Review of antibody Fv designs against a Streptomyces Mtc1 family protein

The binder covered one face of a Streptomyces Mtc1 family protein: a helix bearing acidic and hydrophobic side chains, a neighbouring strand and a short helix near the C-terminus.

Target sequence: MAWTWRFETADGSETTPAVTPEEFTTQGDAESWIGEYWKELLEGGTERVKLSDDSGTELYAMSLREALDA

Starting Fv: VH: QVQLVQSGAEVKKPGSSVKVSCKASGGSSGLYIISWVRQAPGQGLEYLGWIIDSFDAAKYNEKFKGRVTITADKSTSTAYMELSSLRSEDTAVYYCARYPLFYRETEDQGDYWGQGTMVTVSS VL: DVVMTQSPLSLPVTLGQPASISCRSSQSLRGGFYGYPFYWFQQRPGQSPRRLIYKMSYRDSGVPDRFSGSGSGTDFTLKISRVEAEDVGVYYCMQSKYFPGTFGQGTKLEIK

Predicted structure:
């Protein structure tokens, strides 16, 4: 099973991230990768990230800006 | 299994500051919310604020704005809460709690609490 | 802030009998996409709090099935089908829909 990220601008449009991810074998490793690179992603125009597994239908999502700002 | 171990009890004078640490054992893969909650003697629970353990900024209960600072160091699996300008009414047990940011299908969906740190503020 | 009001504040119960604790919020906590942001916590004497129920009705890992949560909108209930000696402690409801998260004042459960 592989976990992958989709990178979006604020309006939900897909964008190319400043840092290219690998596929991840666990959800925790995918999450830790965001924790490592969130500043570079945000500075490079990524505002939202969405997590998928191989099925592609169950997404977990986060706004990088809202998670940091009130 | 994760354990949260907090720093020891402190006795402080009014006007001073206290910094409480909260260290997680048992690995740190993933994103977690670290929350801080306090309980005055014989009273209920009161929420101070929280941080995502890899992020730079915390969110604070407005009641404590300007007096509380919450930080986290992912590399040491340790979170910190600092409360400044202490008053006698800040006497309480301070707890940290950790839970995953995203829902998990594993047993790691539960919360974990530190043992509490008694902070006594007396003149 | 959202005010969480618990009833009763003191709950003496005979071993083996059911118990019920009510919590009312000052604002609707009707959940969004991820369910209700409403929780029940237990604090046994001398211990840290422990989450029992999340999303209003889901038991945390290791919580006995004699505990159940229900409710909607502003009215929520924790039920214990048969009280055991280990259930002694203080029970708190909590909401996280509106920041800051807020707790009820607590219900002390005692064995008669």
């Amino acid at each position: 099973m592989a976990w992958t990220w989709r990178f979006e601008t604020a309006d939900g449009s897909e964008t190319t991230p400043a840092v290219t991810p690998e596929e991840f074998t666990t959800q925790g490793d995918a999450e830790s990768w965001i924790g490592e690179y969130w500043k570079e992603l945000l500075e490079g125009g990524t505002e939202r990230v969405k997590l998928s597994d191989d099925s592609g239908t169950e997404l977990y999502a986060m706004s990088l800006r809202e998670a940091l700002d009130a | 299994q994760v354990q949260l171990v907090q720093s020891g009890a402190e006795v402080k004078k009014p006007g001073s500051s206290v910094k409480v640490s909260c260290k997680a054992s048992g690995g740190s893969s993933g994103l977690y919310i670290i929350s801080w909650v306090r309980q005055a003697p014989g009273q209920g629970l009161e929420y101070l604020g929280w941080i995502i353990d890899s992020f730079d900024a915390a969110k604070y209960n407005e009641k404590f704005k300007g007096r509380v600072t919450i930080t986290a160091d992912k590399s040491t699996s340790t979170a910190y809460m600092e409360l400044s300008s202490l008053r006698s009414e800040d006497t309480a047990v301070y707890y940290c709690a950790r839970y995953p940011l995203f829902y998990r299908e594993t047993e790691d969906q539960g919360d974990y609490w530190g043992q509490g740190t008694m902070v006594t503020v007396s003149s | 802030d959202v005010v969480m009001t618990q009833s009763p504040l003191s709950l003496p119960v005979t071993l083996g009998q059911p118990a019920s604790i009510s919590c009312r919020s000052s604002q609707s906590l009707r959940g969004g996409f991820y369910g209700y942001p409403f929780y029940w916590f237990q604090q046994r004497p001398g211990q840290s709090p422990r989450r029992l129920i999340y999303k209003m009705s889901y038991r945390d890992s290791g919580v006995p099935d004699r505990f159940s949560g229900s409710g909607s909108g502003t009215d929520f209930t924790l039920k214990i089908s048969r009280v055991e000696a280990e259930d002694v402690g203080v029970y708190y409801c909590m909401q996280s829909k509106y920041f800051p998260g807020t707790f009820g004042q607590g219900t002390k459960l005692e064995i008669k």

Numbering runs sequentially along each chain, without an antibody scheme. Every structure and effect described here came from computational prediction, and none was measured.

At the start, heavy-chain Ser29, Gly30 and Leu31 lay along the target helix between Gly28 and Ile34. Heavy-chain Phe55 rested on target Trp38, Met62, Ala67 and Leu68, and heavy-chain Phe102 on target Glu31, Tyr60 and Met62. Each mutant was built from, and compared with, the best design so far, called the reference.

Mutant 1 had serine in place of heavy-chain Arg104, a CDR-H3 residue that lay against target Gln27 and formed a salt bridge with Glu31. The predicted change in binding was a large increase, and this became the reference. The pose shifted, with the serine meeting target Tyr60 and hydrogen-bonding to the Leu59 backbone. CDR-H1 lost hydrogen bonds, but heavy-chain Leu31, Phe55 and Leu101 reached target Met62, Gly35 and Ala67, respectively. The smaller side chain probably allowed a closer hydrophobic fit worth more than the salt bridge.

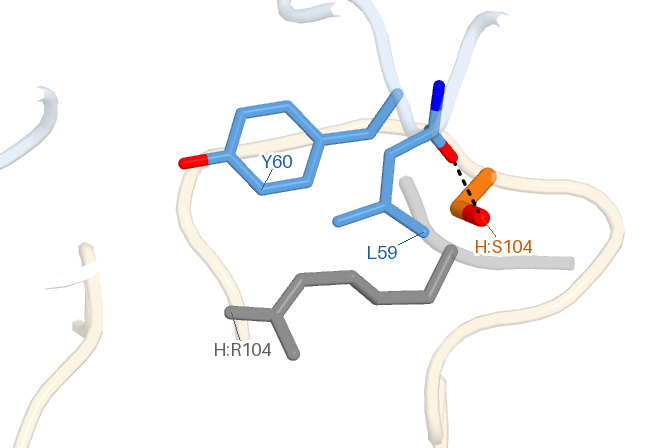
Serine (orange) in place of heavy-chain Arg104 (gray), with target Leu59 and Tyr60 (blue) and the old binder laid onto the new pose. Here and below, any dashes link polar atoms that lie close in one sampled model; the text counts only contacts that most of the models share.

Mutant 2 had lysine in place of light-chain Gly101, a CDR-L3 residue without lasting target contact. After this change, the binder was expected to lose much affinity, and the reference stood. The lysine found no steady partner either, so contacts did not explain the loss. A long side chain may have disturbed the loop or the pairing of the chains.

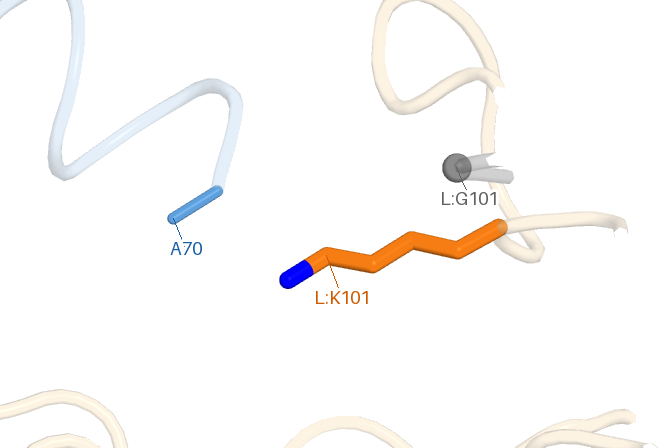
Lysine in place of light-chain Gly101, with target Ala70.

Mutant 3 had arginine in place of heavy-chain Tyr99, which sat at the base of CDR-H3 without consistently touching the target. In silico, affinity fell sharply, and the change was dropped. The complex could not be modelled reliably. Possibly the aromatic ring supported the loop in a way that a charged side chain could not.

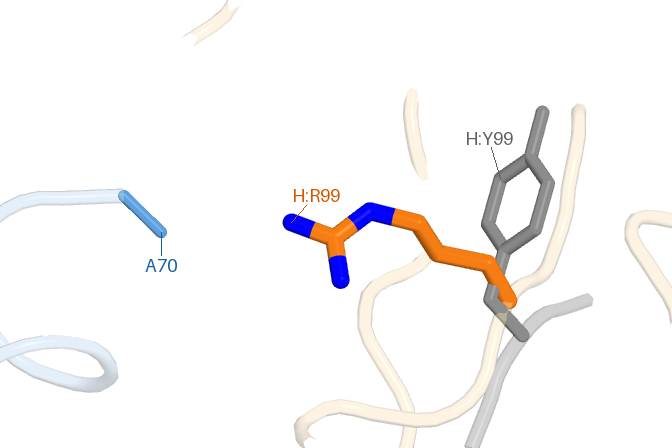
Arginine in place of heavy-chain Tyr99, with target Ala70.

Mutant 4 had glycine in place of heavy-chain Phe102, whose ring extended from CDR-H3 onto target Tyr60. The computed call was far worse, and phenylalanine stayed. No dependable pose emerged. Glycine removed the ring and probably loosened the loop, either of which could account for the loss.

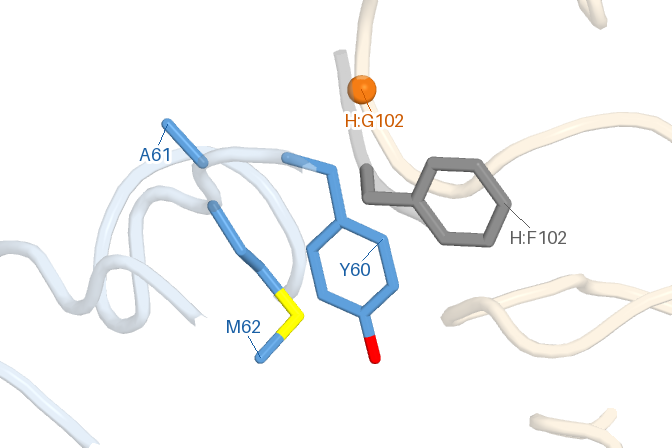
Glycine in place of heavy-chain Phe102, laid onto the reference pose, with target Tyr60, Ala61 and Met62.

Mutant 5 combined glycine in place of heavy-chain Phe102, tyrosine in place of heavy-chain Gln109 and tyrosine in place of light-chain Phe33. In CDR-H3, Phe102 touched target Tyr60 and Gln109 had no regular partner. Phe33, in CDR-L1, covered target Arg48, Ala61, Met62 and Ser63, its backbone hydrogen-bonding to Glu66. The predicted change in binding was a large decrease, and nothing was kept. The binder's placement was uncertain. Glycine alone had done comparable harm, so the tyrosines could not be judged.

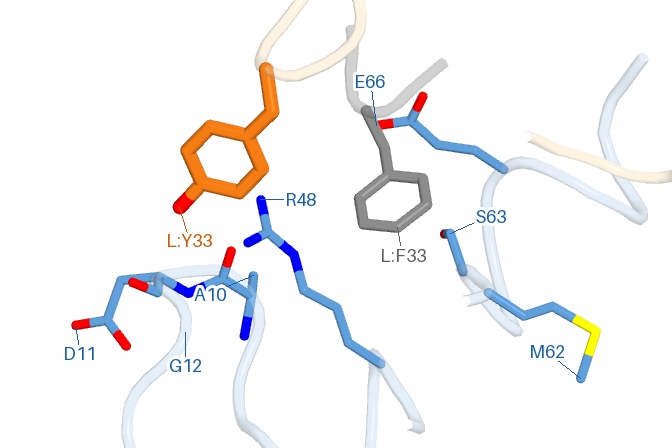
Tyrosine in place of light-chain Phe33, laid onto the reference pose, with target residues including Arg48, Met62, Ser63 and Glu66.

Mutant 6 had phenylalanine in place of heavy-chain Tyr103, a CDR-H3 residue hydrogen-bonded backbone to backbone with target Ala61. Expected affinity was about level with the reference, which was retained. The bond persisted, suggesting that the hydroxyl contributed little.

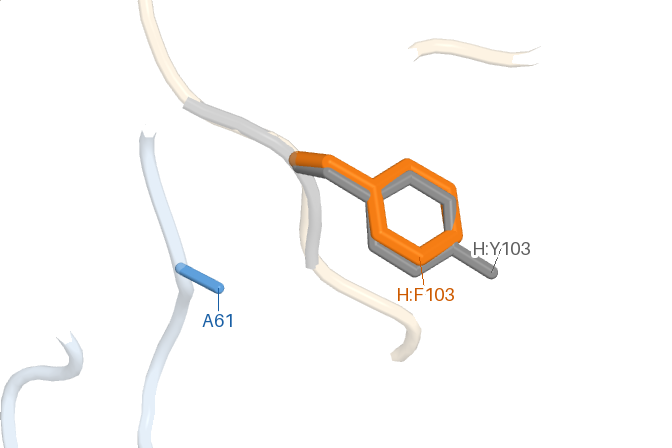
Phenylalanine in place of heavy-chain Tyr103, with target Ala61.

Mutant 7 altered the heavy chain with isoleucine in place of Leu31, tryptophan in place of Phe55 and isoleucine in place of Tyr103. Leu31 had touched target Glu31, Ile34, Tyr60 and Met62; Phe55 had met target Ile34, Gly35, Trp38, Met62 and Leu68; and Tyr103 had bonded to target Ala61. In silico, affinity declined, and the set was discarded. Ile31 kept only target Glu31, Trp55 lost target Trp38 and Met62, and Ile103 merely grazed target Ala61. Heavy-chain Leu101 and Ser104 also lost contacts, although heavy-chain Phe102 and light-chain Tyr34 gained some. The hydrophobic fit seemed poorer, but no single change could be blamed.

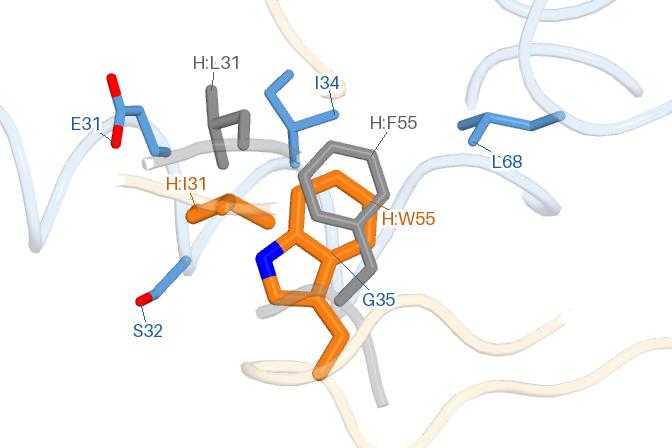
Tryptophan in place of heavy-chain Phe55 and isoleucine in place of heavy-chain Leu31, with target Glu31, Ser32, Ile34, Gly35 and Leu68 and the old binder laid onto the new pose.

Mutant 8 combined lysine in place of heavy-chain Gly30, alanine in place of light-chain Met56 and histidine in place of light-chain Tyr98. The glycine's backbone, in CDR-H1, hydrogen-bonded to target Glu31, while the others, in CDR-L2 and CDR-L3, had no steady contact. The computed call was better, and all three entered the reference. Lysine kept that bond, lay against target Gly28 and hydrogen-bonded to its backbone and to Ser32. Heavy-chain Ser29 gained a bond to target Glu31. The light-chain replacements remained unengaged, so polar contact with the helix was a plausible cause, though no mutant isolated it.

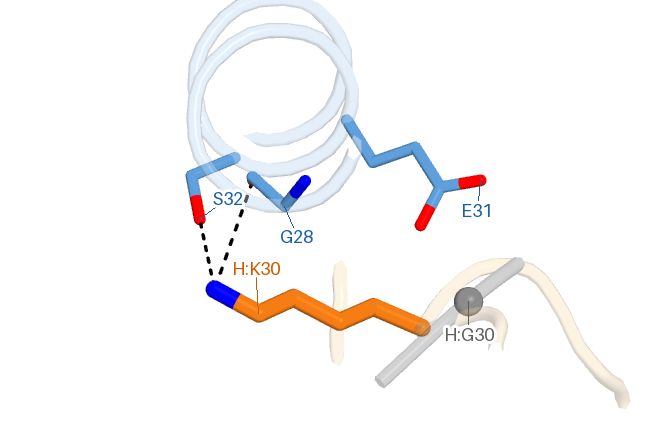
Lysine in place of heavy-chain Gly30, with target Gly28, Glu31 and Ser32.

Mutant 9 put arginine in place of heavy-chain Tyr99 in the new reference, where the tyrosine still lacked a steady target partner. Predicted binding decreased greatly, and the change was dropped. Again no trustworthy pose resulted, consistent with a structural role for this tyrosine.

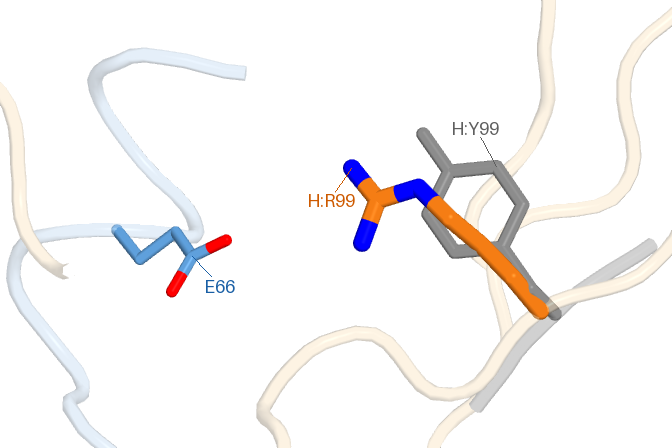
Arginine in place of heavy-chain Tyr99, with target Glu66.

Mutant 10 combined methionine in place of heavy-chain Ser104, glutamate in place of light-chain Gly32 and asparagine in place of light-chain Phe33. The serine had engaged target Leu59 and Tyr60, the glycine had brushed target Glu66, and the phenylalanine had contacted target Arg48, Ser63 and Glu66. The binder was expected to show a large loss in affinity, and the reference stood. No reliable pose was available. Crowding at the strand, repulsion from target Glu66 and loss of the ring were all possible causes.

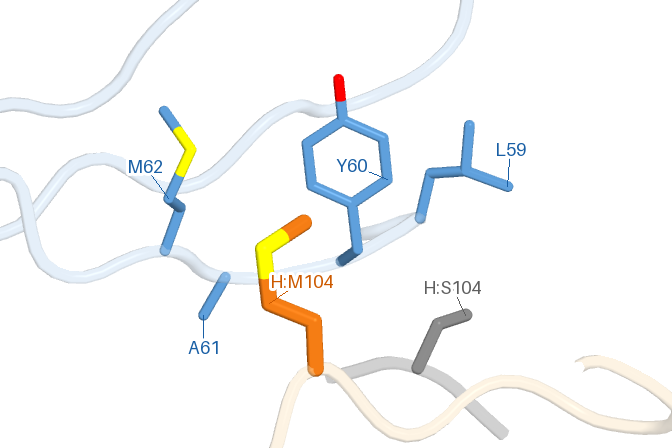
Methionine in place of heavy-chain Ser104, laid onto the reference pose, with target Leu59, Tyr60, Ala61 and Met62.

Mutant 11 had proline in place of heavy-chain Asp53, a CDR-H2 residue with no persistent target contact. In silico, affinity rose, and this became the reference. Proline made no steady contact itself, but heavy-chain Phe55 reached target Leu64 and heavy-chain Lys30 settled against target Glu31. It may have held the loop in a favorable shape, or helped by removing a negative charge near an acidic target.

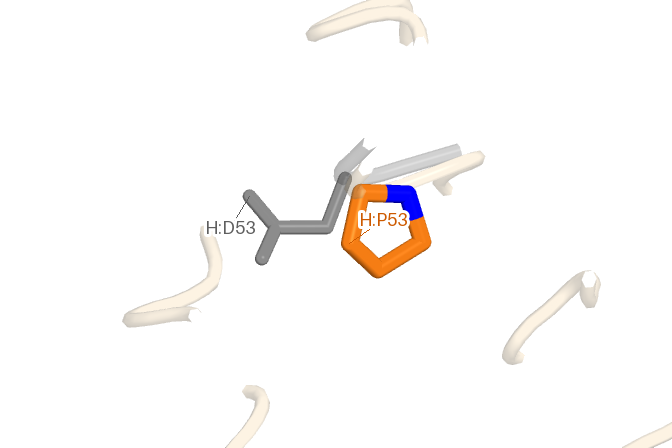
Proline in place of heavy-chain Asp53.

Mutant 12 had tryptophan in place of heavy-chain Leu31, which sat in CDR-H1 against target Glu31, Tyr60 and Met62. The computed call was far worse, and leucine stayed. Tryptophan kept those partners, added target Ile34 and hydrogen-bonded to Tyr60, but heavy-chain Ser29 and Lys30 lost their bonds to target Glu31. The bulky ring probably displaced its neighbours along the helix.

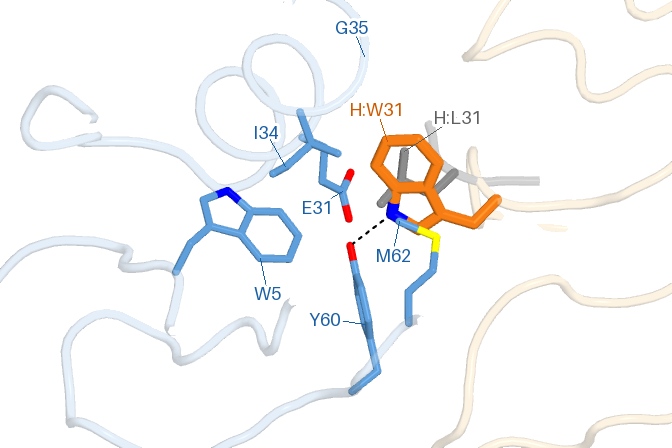
Tryptophan in place of heavy-chain Leu31, with target Trp5, Glu31, Ile34, Gly35, Tyr60 and Met62.

Mutant 13 had glutamate in place of heavy-chain Trp50, a CDR-H2 residue that rested on target Leu68 and hydrogen-bonded to the Ala70 backbone. The predicted change in binding was a large decrease, and tryptophan was retained. Glutamate held neither contact, and heavy-chain Lys30 and Ser104 lost some of theirs. A shorter, charged side chain was presumably a poor match for this nonpolar patch.

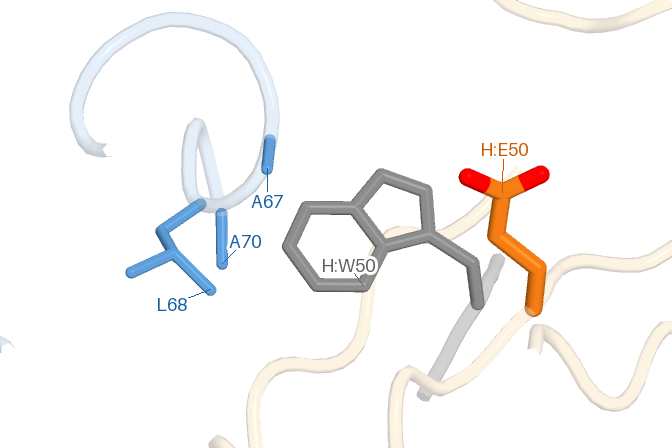
Glutamate in place of heavy-chain Trp50, with target Ala67, Leu68 and Ala70.

Mutant 14 had tryptophan in place of heavy-chain Phe55, which projected from CDR-H2 among target Ile34, Gly35, Trp38, Met62 and Leu64. Expected affinity fell far below that of the reference, which stood. Tryptophan reached target Ala67 and Leu68 but lost Gly35 and the backbone hydrogen bond to Trp38. The larger ring probably could not sit as closely against the helix.

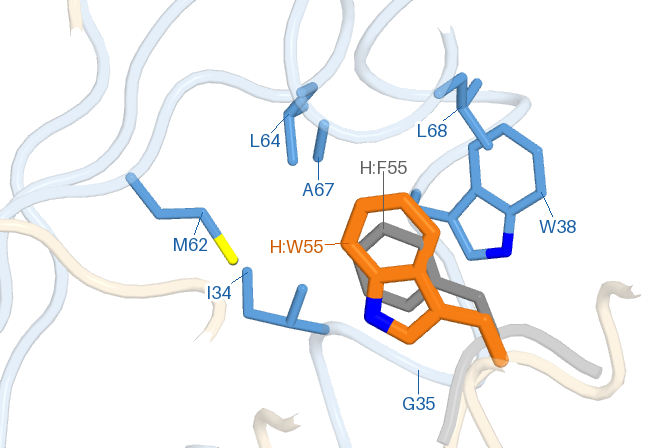
Tryptophan in place of heavy-chain Phe55, with target residues including Ile34, Gly35, Trp38, Met62 and Leu64.

Mutant 15 had phenylalanine in place of heavy-chain Glu107, a CDR-H3 residue leaning on target Leu59. In silico, affinity was essentially unaltered, and the change was not adopted. The ring touched target Gln27, Leu59 and Tyr60, and the heavy-chain Ser28 backbone bonded to target Gln27. These additions may have been too peripheral to matter.

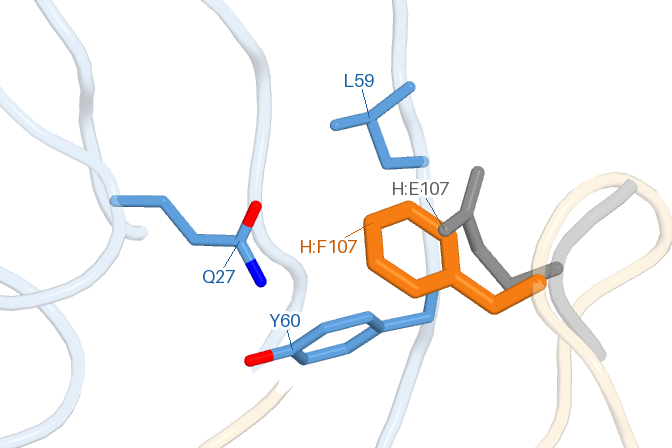
Phenylalanine in place of heavy-chain Glu107, with target Gln27, Leu59 and Tyr60.

Mutant 16 had lysine in place of light-chain Gly32, a CDR-L1 residue in slight contact with target Glu66. The computed call was far worse, and glycine stayed. Despite its opposite charge, lysine only skimmed that glutamate, while heavy-chain Lys30 and Phe55 lost contacts. The local contacts offered no explanation; the loop may have needed glycine's backbone freedom.

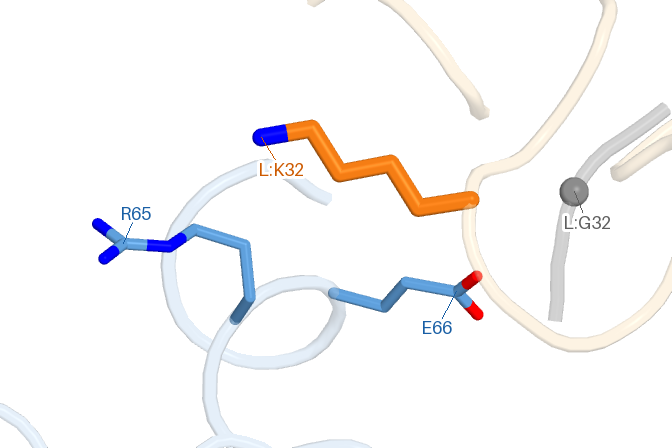
Lysine in place of light-chain Gly32, with target Arg65 and Glu66.

The best design overall was mutant 11, with a confidently modelled interface and predicted binding far better than at the start. It carried heavy-chain Lys30, Pro53 and Ser104 and light-chain Ala56 and His98.

Final Fv: VH: QVQLVQSGAEVKKPGSSVKVSCKASGGSSKLYIISWVRQAPGQGLEYLGWIIPSFDAAKYNEKFKGRVTITADKSTSTAYMELSSLRSEDTAVYYCARYPLFYSETEDQGDYWGQGTMVTVSS VL: DVVMTQSPLSLPVTLGQPASISCRSSQSLRGGFYGYPFYWFQQRPGQSPRRLIYKASYRDSGVPDRFSGSGSGTDFTLKISRVEAEDVGVYYCMQSKHFPGTFGQGTKLEIK

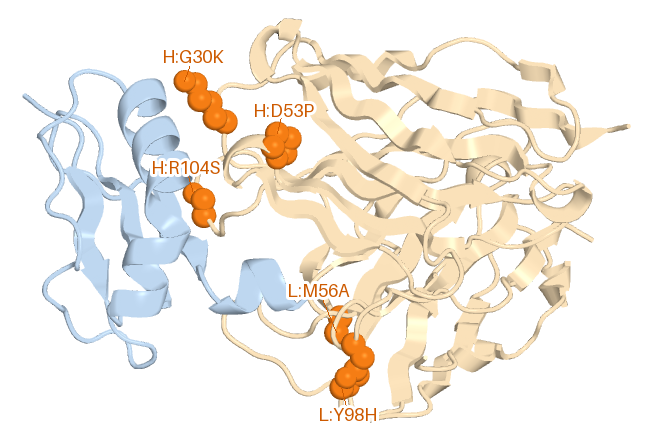
The whole final complex, with the target pale blue, the binder pale orange and side chains that differ from the start as orange spheres.

The predictions favored closely fitted hydrophobic side chains around target Met62: heavy-chain Leu31 and Phe102 against target Tyr60, heavy-chain Phe55 against target Gly35 and Trp38, and heavy-chain Trp50 against target Leu68. Heavy-chain Leu101 and light-chain Phe33 and Tyr34 extended this cover, though none was tested alone. Along the target strand, they favored a small polar residue at heavy-chain 104, beside a backbone bond from heavy-chain 103 that either tyrosine or phenylalanine supplied. They also favored proline at heavy-chain 53 and, less certainly, a long hydrogen-bond donor at heavy-chain 30.

The predictions weighed against enlarging heavy-chain 31 or 55 to tryptophan, removing the rings at heavy-chain 50 or 102, and placing long, positively charged side chains at heavy-chain 99 or light-chain 32 or 101. Extra contacts did not reliably improve predicted binding, and residues with little target contact were not necessarily free to change.